# Nanobody substitutions against a DUF4258 domain-containing protein

The target is a bacterial DUF4258 domain-containing protein, possibly a single domain of it. Its site combines a glutamate-rich helix with nearby strands, loops and the N-terminus. Nothing here is measured in a lab: both the structures and the effect of each substitution are computed predictions.

Target sequence: MTRIIYTVHAKERMAVRGITDQMVHEALEVPDERGIGYGSRTLAYRRFAQGRIKVVYVEEKEQIVVITVMWED

Starting nanobody (VHH): QVQLVESGGGLVQAGGSLRLSCAASGYISSITVMGWYRQAPGKERELVAGIIFLLKKLYYADSVKGRFTISRDNAKNTVYLQMNSLKPEDTAVYYCAAKRLFPGYKTYWGQGTQVTVSS

The two are predicted to dock like this:
């Protein structure tokens, strides 16, 4: 099973921006677009009724680490 | 490494029903999402319905909500699409998809099954 870990910074951004764990999970699992960020980072995007979110994450040996999340619109 | 076999397509009159099946085999332990896409002639492939396994979350395209139901047999790695109240605009090739999030994101596709709805 894939383990998804959130940094403290990511959780703080999600709380301030009104982005839920479930929204992030859906964006990771069923993105409408994917991309490559700086370093080892991967980008996943997904449209919701409230707007489109961008999830920035990295893959580690045994887990995915969510670095930050933001609204893109 | 992952194979998907669709079945259940065919010709049906408008208002009728069909049930599609998709059986997954191979290295399926890393698959976290299964679902259905469709492609009509002259159109892009579009998402119809899907299941995120861990969340047991179902989702549907707006055009099929209330008419189509996706389900999964947890024991058999098989997903189903029950299609009711079919309309001619549902005519398309239906593709099963399976997604792996980790390691490395990947989507596996079936060969497709034709659904034709006559008026």
């Amino acid at each position: 099973m894939t383990r998804i870990i959130y940094t403290v910074h990511a959780k703080e951004r999600m709380a301030v921006r009104g982005i839920t764990d479930q929204m992030v999970h859906e964006a990771l699992e069923v993105p409408d677009e994917r991309g490559i960020g700086y370093g080892s980072r991967t980008l996943a995007y997904r449209r919701f009724a409230q707007g489109r979110i961008k999830v920035v994450y990295v893959e580690e040996k045994e887990q995915i680490v969510v670095i930050t999340v933001m609204w893109e619109d | 490494q992952v194979q998907l076999v669709e079945s259940g397509g065919g010709l049906v009159q408008a208002g009728g029903s069909l049930r599609l099946s998709c059986a997954a085999s191979g290295y399926i332990s890393s698959i976290t999402v299964m679902g259905w896409y469709r492609q009509a002639p002259g159109k892009e492939r579009e998402l119809v319905a899907g299941i995120i396994f861990l969340l047991k979350k179902l989702y549907y395209a707006d055009s099929v909500k209330g008419r189509f139901t996706i389900s999964r047999d947890n024991a058999k790695n098989t997903v189903y699409l029950q299609m009711n109240s079919l309309k001619p605009e549902d005519t398309a090739v239906y593709y099963c998809a399976a997604k792996r999030l980790f390691p490395g994101y990947k989507t596996y596709w079936g060969q497709g099954t034709q659904v034709t709805v006559s008026s």

Residues are numbered sequentially along each chain, not by an antibody scheme. Each variant is made from and compared with the reference, meaning the best design so far.

## K99I

K99I gives a predicted gain over the starting design. In the binder's CDR3, Lys99 only grazes target Glu29, whereas Ile99 rests against it, suggesting that a close fit matters more here than an opposite charge. Binder Leu47, in the framework, also picks up target Val30, and binder Tyr105 gains a hydrogen bond to the Glu29 backbone, while binder Ile52 and Lys57 loosen against the helix. This variant becomes the reference.

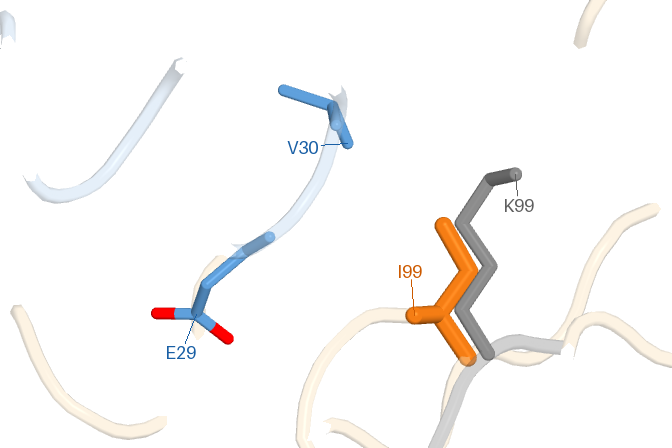
K99I beside target Glu29 and Val30, with the old side chain in gray, the new one in orange and target residues in blue. In every panel, a dashed line is a polar contact in that particular model; the text counts only contacts that most of the models share.

## I52A

With I52A, predicted binding is essentially unchanged. Ile52 in CDR2 only brushes target Glu26 and Glu29, and alanine keeps a faint contact with Glu29, while binder Tyr59 gains contact with target Val30. The isoleucine appears to contribute little in this reference, which stays as it is.

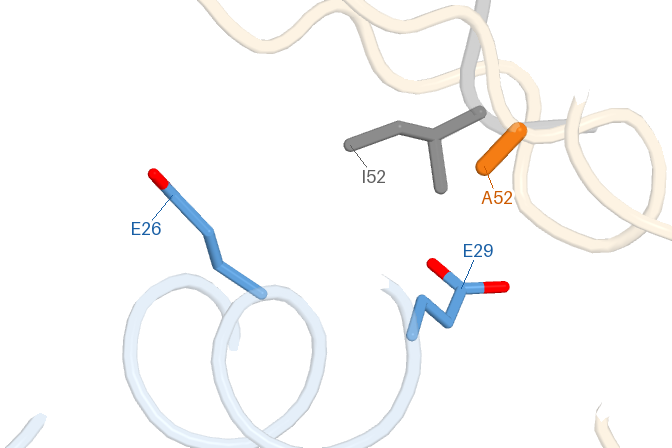
I52A with target Glu26 and Glu29.

## F102L

F102L is computed to be favorable. At this CDR3 position, phenylalanine and leucine both lie against target Thr2, Glu59, Glu62, Gln63 and Ile64, so the contacts alone do not explain the difference. The smaller aliphatic side chain may fit this patch better than a rigid ring. Leu102 is carried forward alongside Ile99.

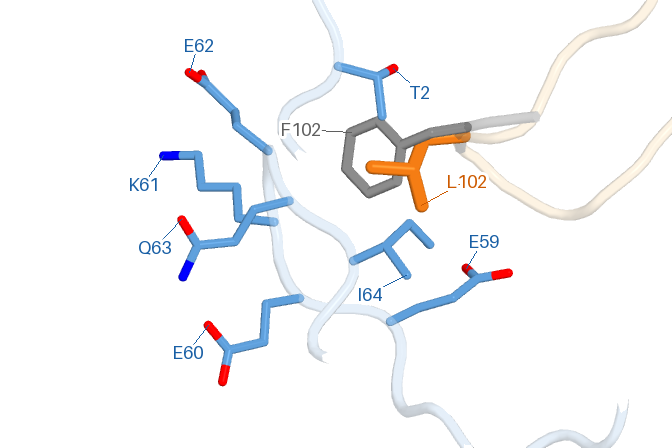
F102L with target Thr2 and the stretch from Glu59 to Ile64.

## L102Q

L102Q produces a large predicted loss. Binder Leu102 sits among target Thr2, Glu59 and Glu62 through Ile64, but with glutamine the complex cannot be modelled reliably. Although most of these target residues are polar, their carbon atoms probably form a surface better suited to a hydrophobic group than to an amide. Leucine stays.

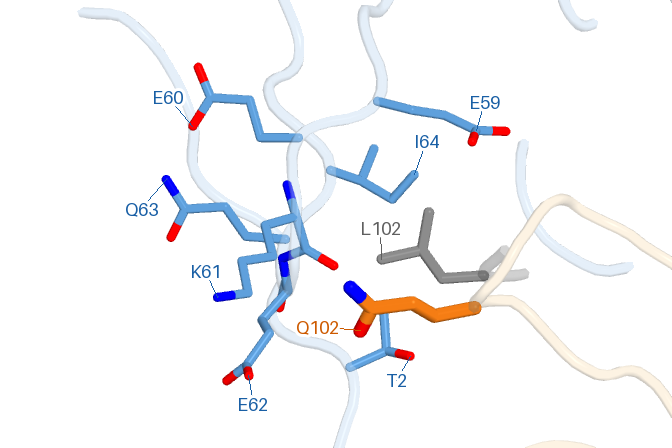
L102Q laid onto the reference's pose, near target Thr2 and Glu59 through Ile64.

## L54A

Predicted binding is much weaker with L54A. Leu54 in CDR2 spans target Met1, Ile4 and His25, whereas alanine merely skims His25. Binder Lys57 gains a salt bridge to target Glu26, but binder Leu47, Leu55 and Ile99 lose contacts. A methyl group seems too short to reach the target's hydrophobic N-terminal residues, and Leu54 is kept.

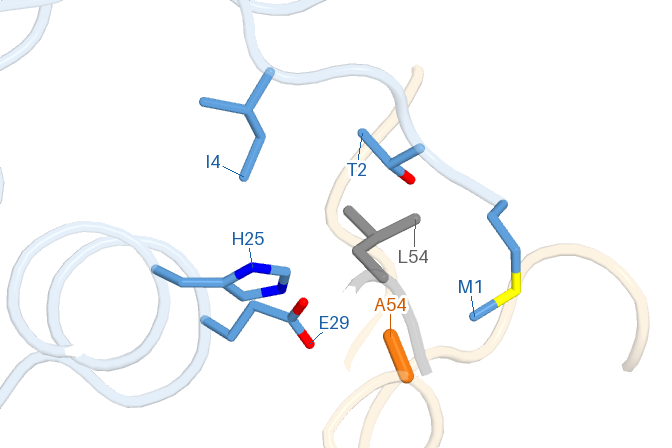
L54A with target Met1, Thr2, Ile4, His25 and Glu29.

## Y59Q

The Y59Q variant underperforms the reference in silico. Tyr59 in CDR2 leans against target Glu26, and glutamine replaces that contact with a hydrogen bond. Binder Ile52 and Lys57 gain contacts with the helix region, but binder Leu47 loses target Val30, and binder Leu54 loses target Met1 and Ile4. Those hydrophobic losses may outweigh the new bond. The substitution is dropped.

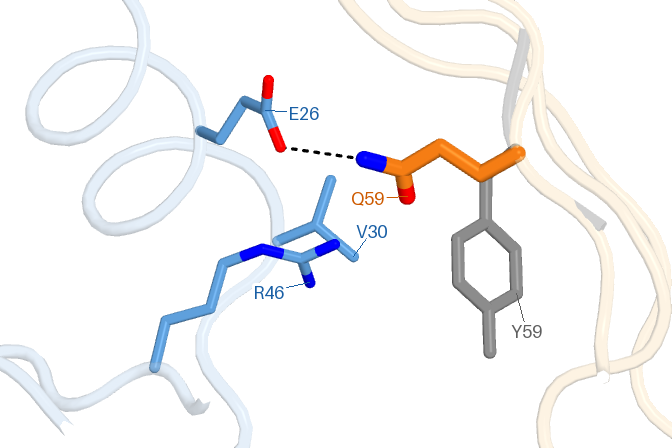
Y59Q with target Glu26, Val30 and Arg46, the old binder laid onto the new pose.

## L55R

L55R is predicted to weaken binding sharply. Leu55 in CDR2 lies along target Gln22 and His25 on the helix. The arginine variant has no dependable placement, so its contacts are unknown. A long, charged side chain may be a poor match for this spot despite the acidic residues nearby. The reference retains Leu55.

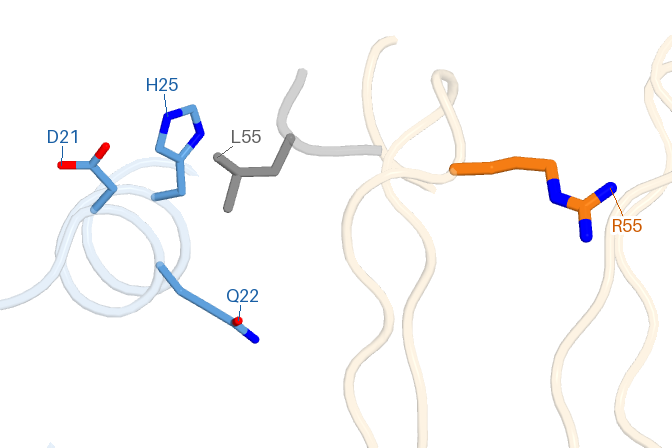
L55R superimposed on the reference's pose, with target Asp21, Gln22 and His25.

## I52F

I52F brings a large predicted gain. Where binder Ile52 only just reaches target His25, Glu26 and Glu29, phenylalanine makes full contact with them and with Val30. Its broad ring plausibly fills space over the helix that isoleucine and alanine both leave open. Binder Leu101 also gains target Ile4, while binder Leu54 gives up His25. Phe52 joins Ile99 and Leu102 in the reference.

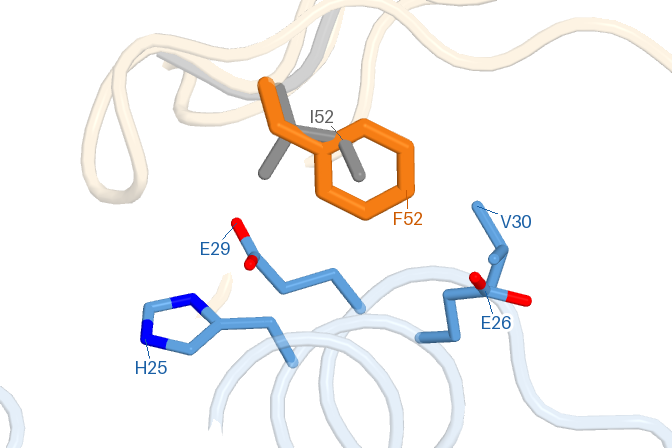
I52F with target His25, Glu26, Glu29 and Val30.

## L54S

L54S is computed to be strongly unfavorable. In the current reference, binder Leu54 covers target Met1, Thr2 and Ile4. Serine trades that coverage for a hydrogen bond to the Thr2 backbone. Together with the alanine result, this suggests that the position needs hydrophobic bulk, which a small polar group cannot replace. Leu54 remains.

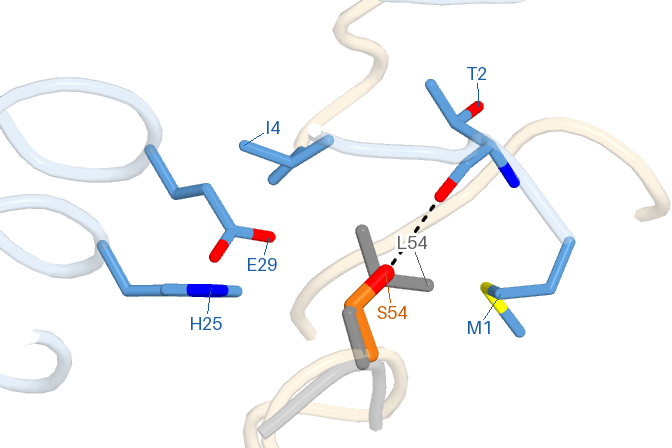
L54S beside target Met1, Thr2, Ile4, His25 and Glu29.

## Y105Q

Y105Q results in a predicted loss. In CDR3, glutamine preserves the tyrosine's hydrogen bond to the backbone of target Glu29 and its contacts with target Pro31 and Arg34, but no longer lies snugly against Glu29. Binder Ile99 and Leu101 gain target Val30 and Leu28, respectively. The aromatic face probably offers a better surface than a flexible amide side chain does, and Tyr105 is retained.

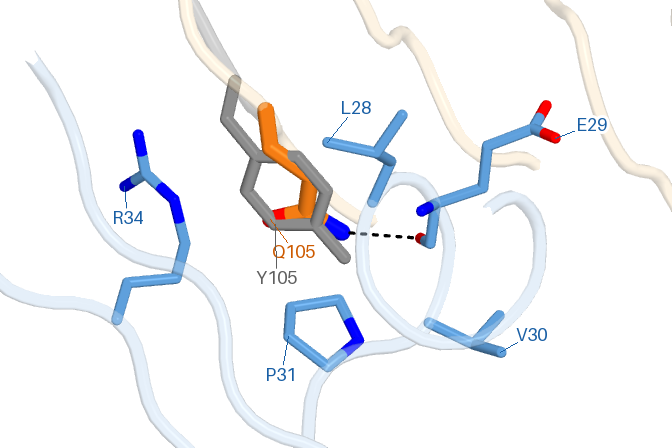
Y105Q with target Leu28 through Pro31, and Arg34.

## L101Y

L101Y underperforms in silico by a wide margin. Leu101 in CDR3 nestles among target Thr2, Ile4, Glu29 and Ile64, where the strands meet the helix. With tyrosine, the modelled complex is too uncertain to show contacts. The ring and its hydroxyl may be too large or too polar for this space, and the variant is set aside.

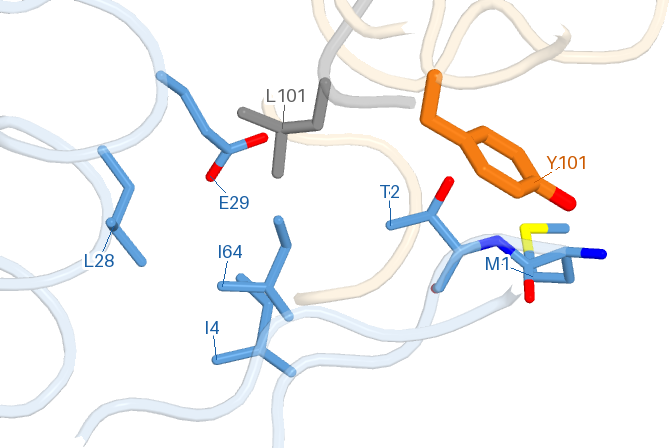
L101Y laid onto the reference's pose, among target Thr2, Ile4, Leu28, Glu29 and Ile64.

## Y59K

With Y59K, predicted binding is weaker. The binder's new lysine keeps the contact with target Glu26 and adds a salt bridge to it, but binder Phe52 loses target His25. An exposed salt bridge often yields little because water competes for both charges. Since glutamine also disturbs other contacts, tyrosine may help seat the rest of CDR2. Tyr59 stays.

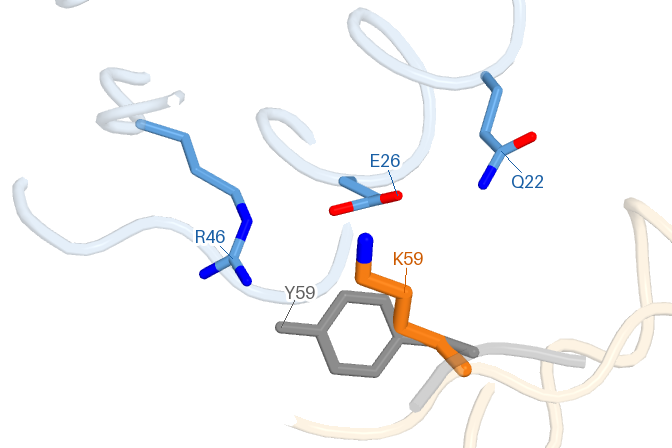
Y59K with target Gln22, Glu26 and Arg46.

## F52A

A large predicted loss follows from F52A. The binder's ring covers target His25, Glu26, Glu29 and Val30, while alanine hardly reaches Glu29. Binder Thr32 loses its hydrogen bond to Glu29, and binder Leu54 and Leu55 lose target Ile4 and Gln22, respectively. Binder Tyr59 gains contact with Val30 and a hydrogen bond to Glu29, which apparently fails to compensate. Phe52 is kept.

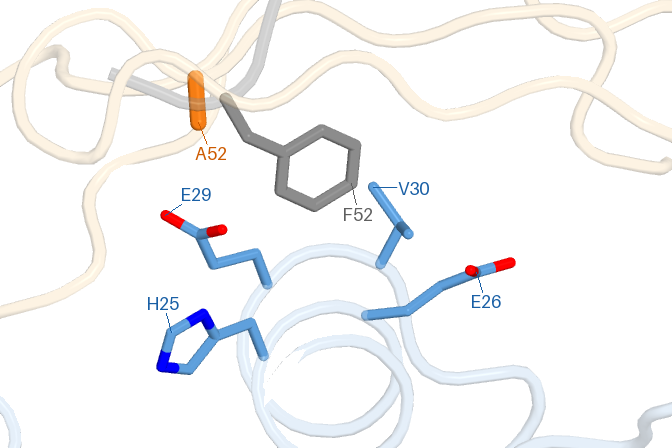
F52A with target His25, Glu26, Glu29 and Val30.

## F52T

F52T is predicted to weaken binding greatly. Of the target surface under binder Phe52, threonine only grazes Glu29. The surrounding changes match those with alanine: binder Thr32, Leu54 and Leu55 lose the same contacts, and binder Tyr59 gains the same ones. A branch and a hydroxyl seem to be no substitute for reach, and the reference is unchanged.

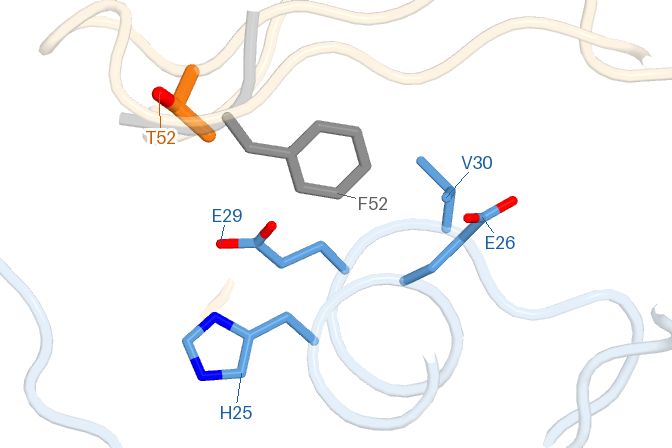
F52T beside target His25, Glu26, Glu29 and Val30.

## L101S

L101S is computed to be highly unfavorable. It removes the binder side chain lodged against target Thr2, Ile4, Glu29 and Ile64, and no trustworthy arrangement of the complex emerges. Serine is probably too small and polar for those isoleucines. Taken with the tyrosine result, this points to a preference for a medium-sized aliphatic residue. Leu101 stays.

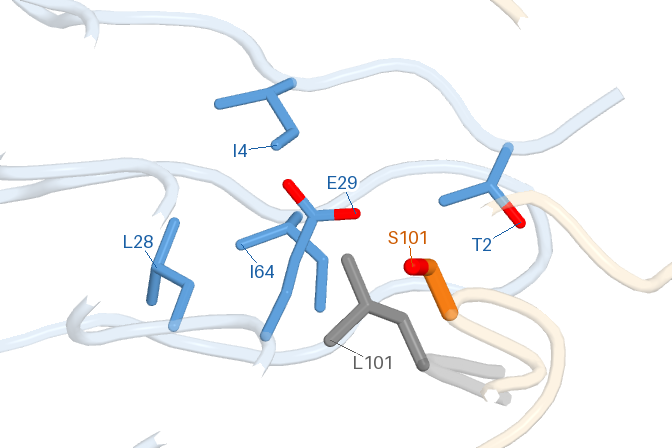
L101S superimposed on the reference's pose, with target Thr2, Ile4, Leu28, Glu29 and Ile64.

## F52L

F52L underperforms the reference in silico. Binder Leu52 makes only glancing contact with target His25, Glu26 and Glu29, and misses Val30. Contacts elsewhere survive, which may be why the loss is smaller than with alanine or threonine. Hydrophobicity alone seems insufficient without the ring's size and shape, and Phe52 is retained.

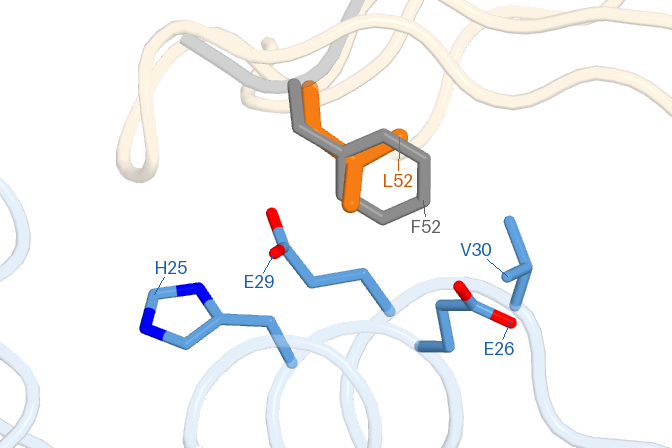
F52L with target His25, Glu26, Glu29 and Val30.

## The resulting design

The best design overall carries I52F + K99I + F102L. Its predicted binding is much stronger than that of the starting nanobody, and its interface is modelled with confidence.

Final sequence: QVQLVESGGGLVQAGGSLRLSCAASGYISSITVMGWYRQAPGKERELVAGIFFLLKKLYYADSVKGRFTISRDNAKNTVYLQMNSLKPEDTAVYYCAAIRLLPGYKTYWGQGTQVTVSS

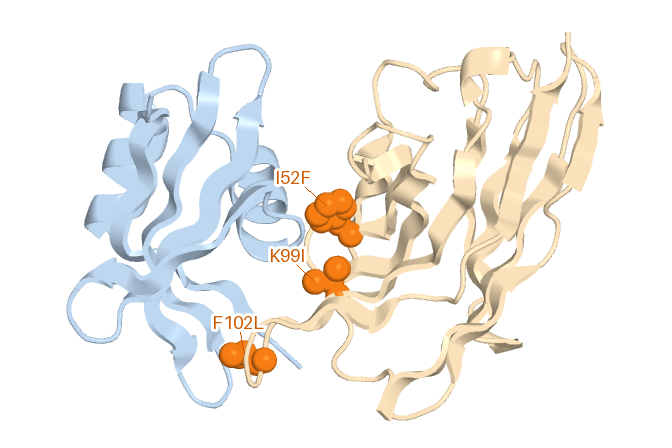
The whole final complex, with the target in pale blue, the binder in pale orange and the side chains of I52F + K99I + F102L as orange spheres.

## What this target wants from a binder

Although the site is rich in glutamate, the predictions favor well-fitted hydrophobic side chains. Over the target helix, they favor an aromatic ring at binder position 52, supported by Leu55, Tyr59 and Ile99. Against the target's N-terminus and strands, they favor leucine at binder positions 54, 101 and 102. Target Glu29 is a hub, hydrogen-bonded to binder Thr32 and, through its backbone, to binder Tyr105, which also covers target Pro31 and Arg34.

The predictions disfavor shrinking binder residues 52 or 54, putting tyrosine at 101, and replacing the leucines at 54, 55, 101 or 102 with polar or charged residues. They also favor keeping the binder's tyrosines at 59 and 105, even when a replacement at 59 offers a new hydrogen bond or salt bridge.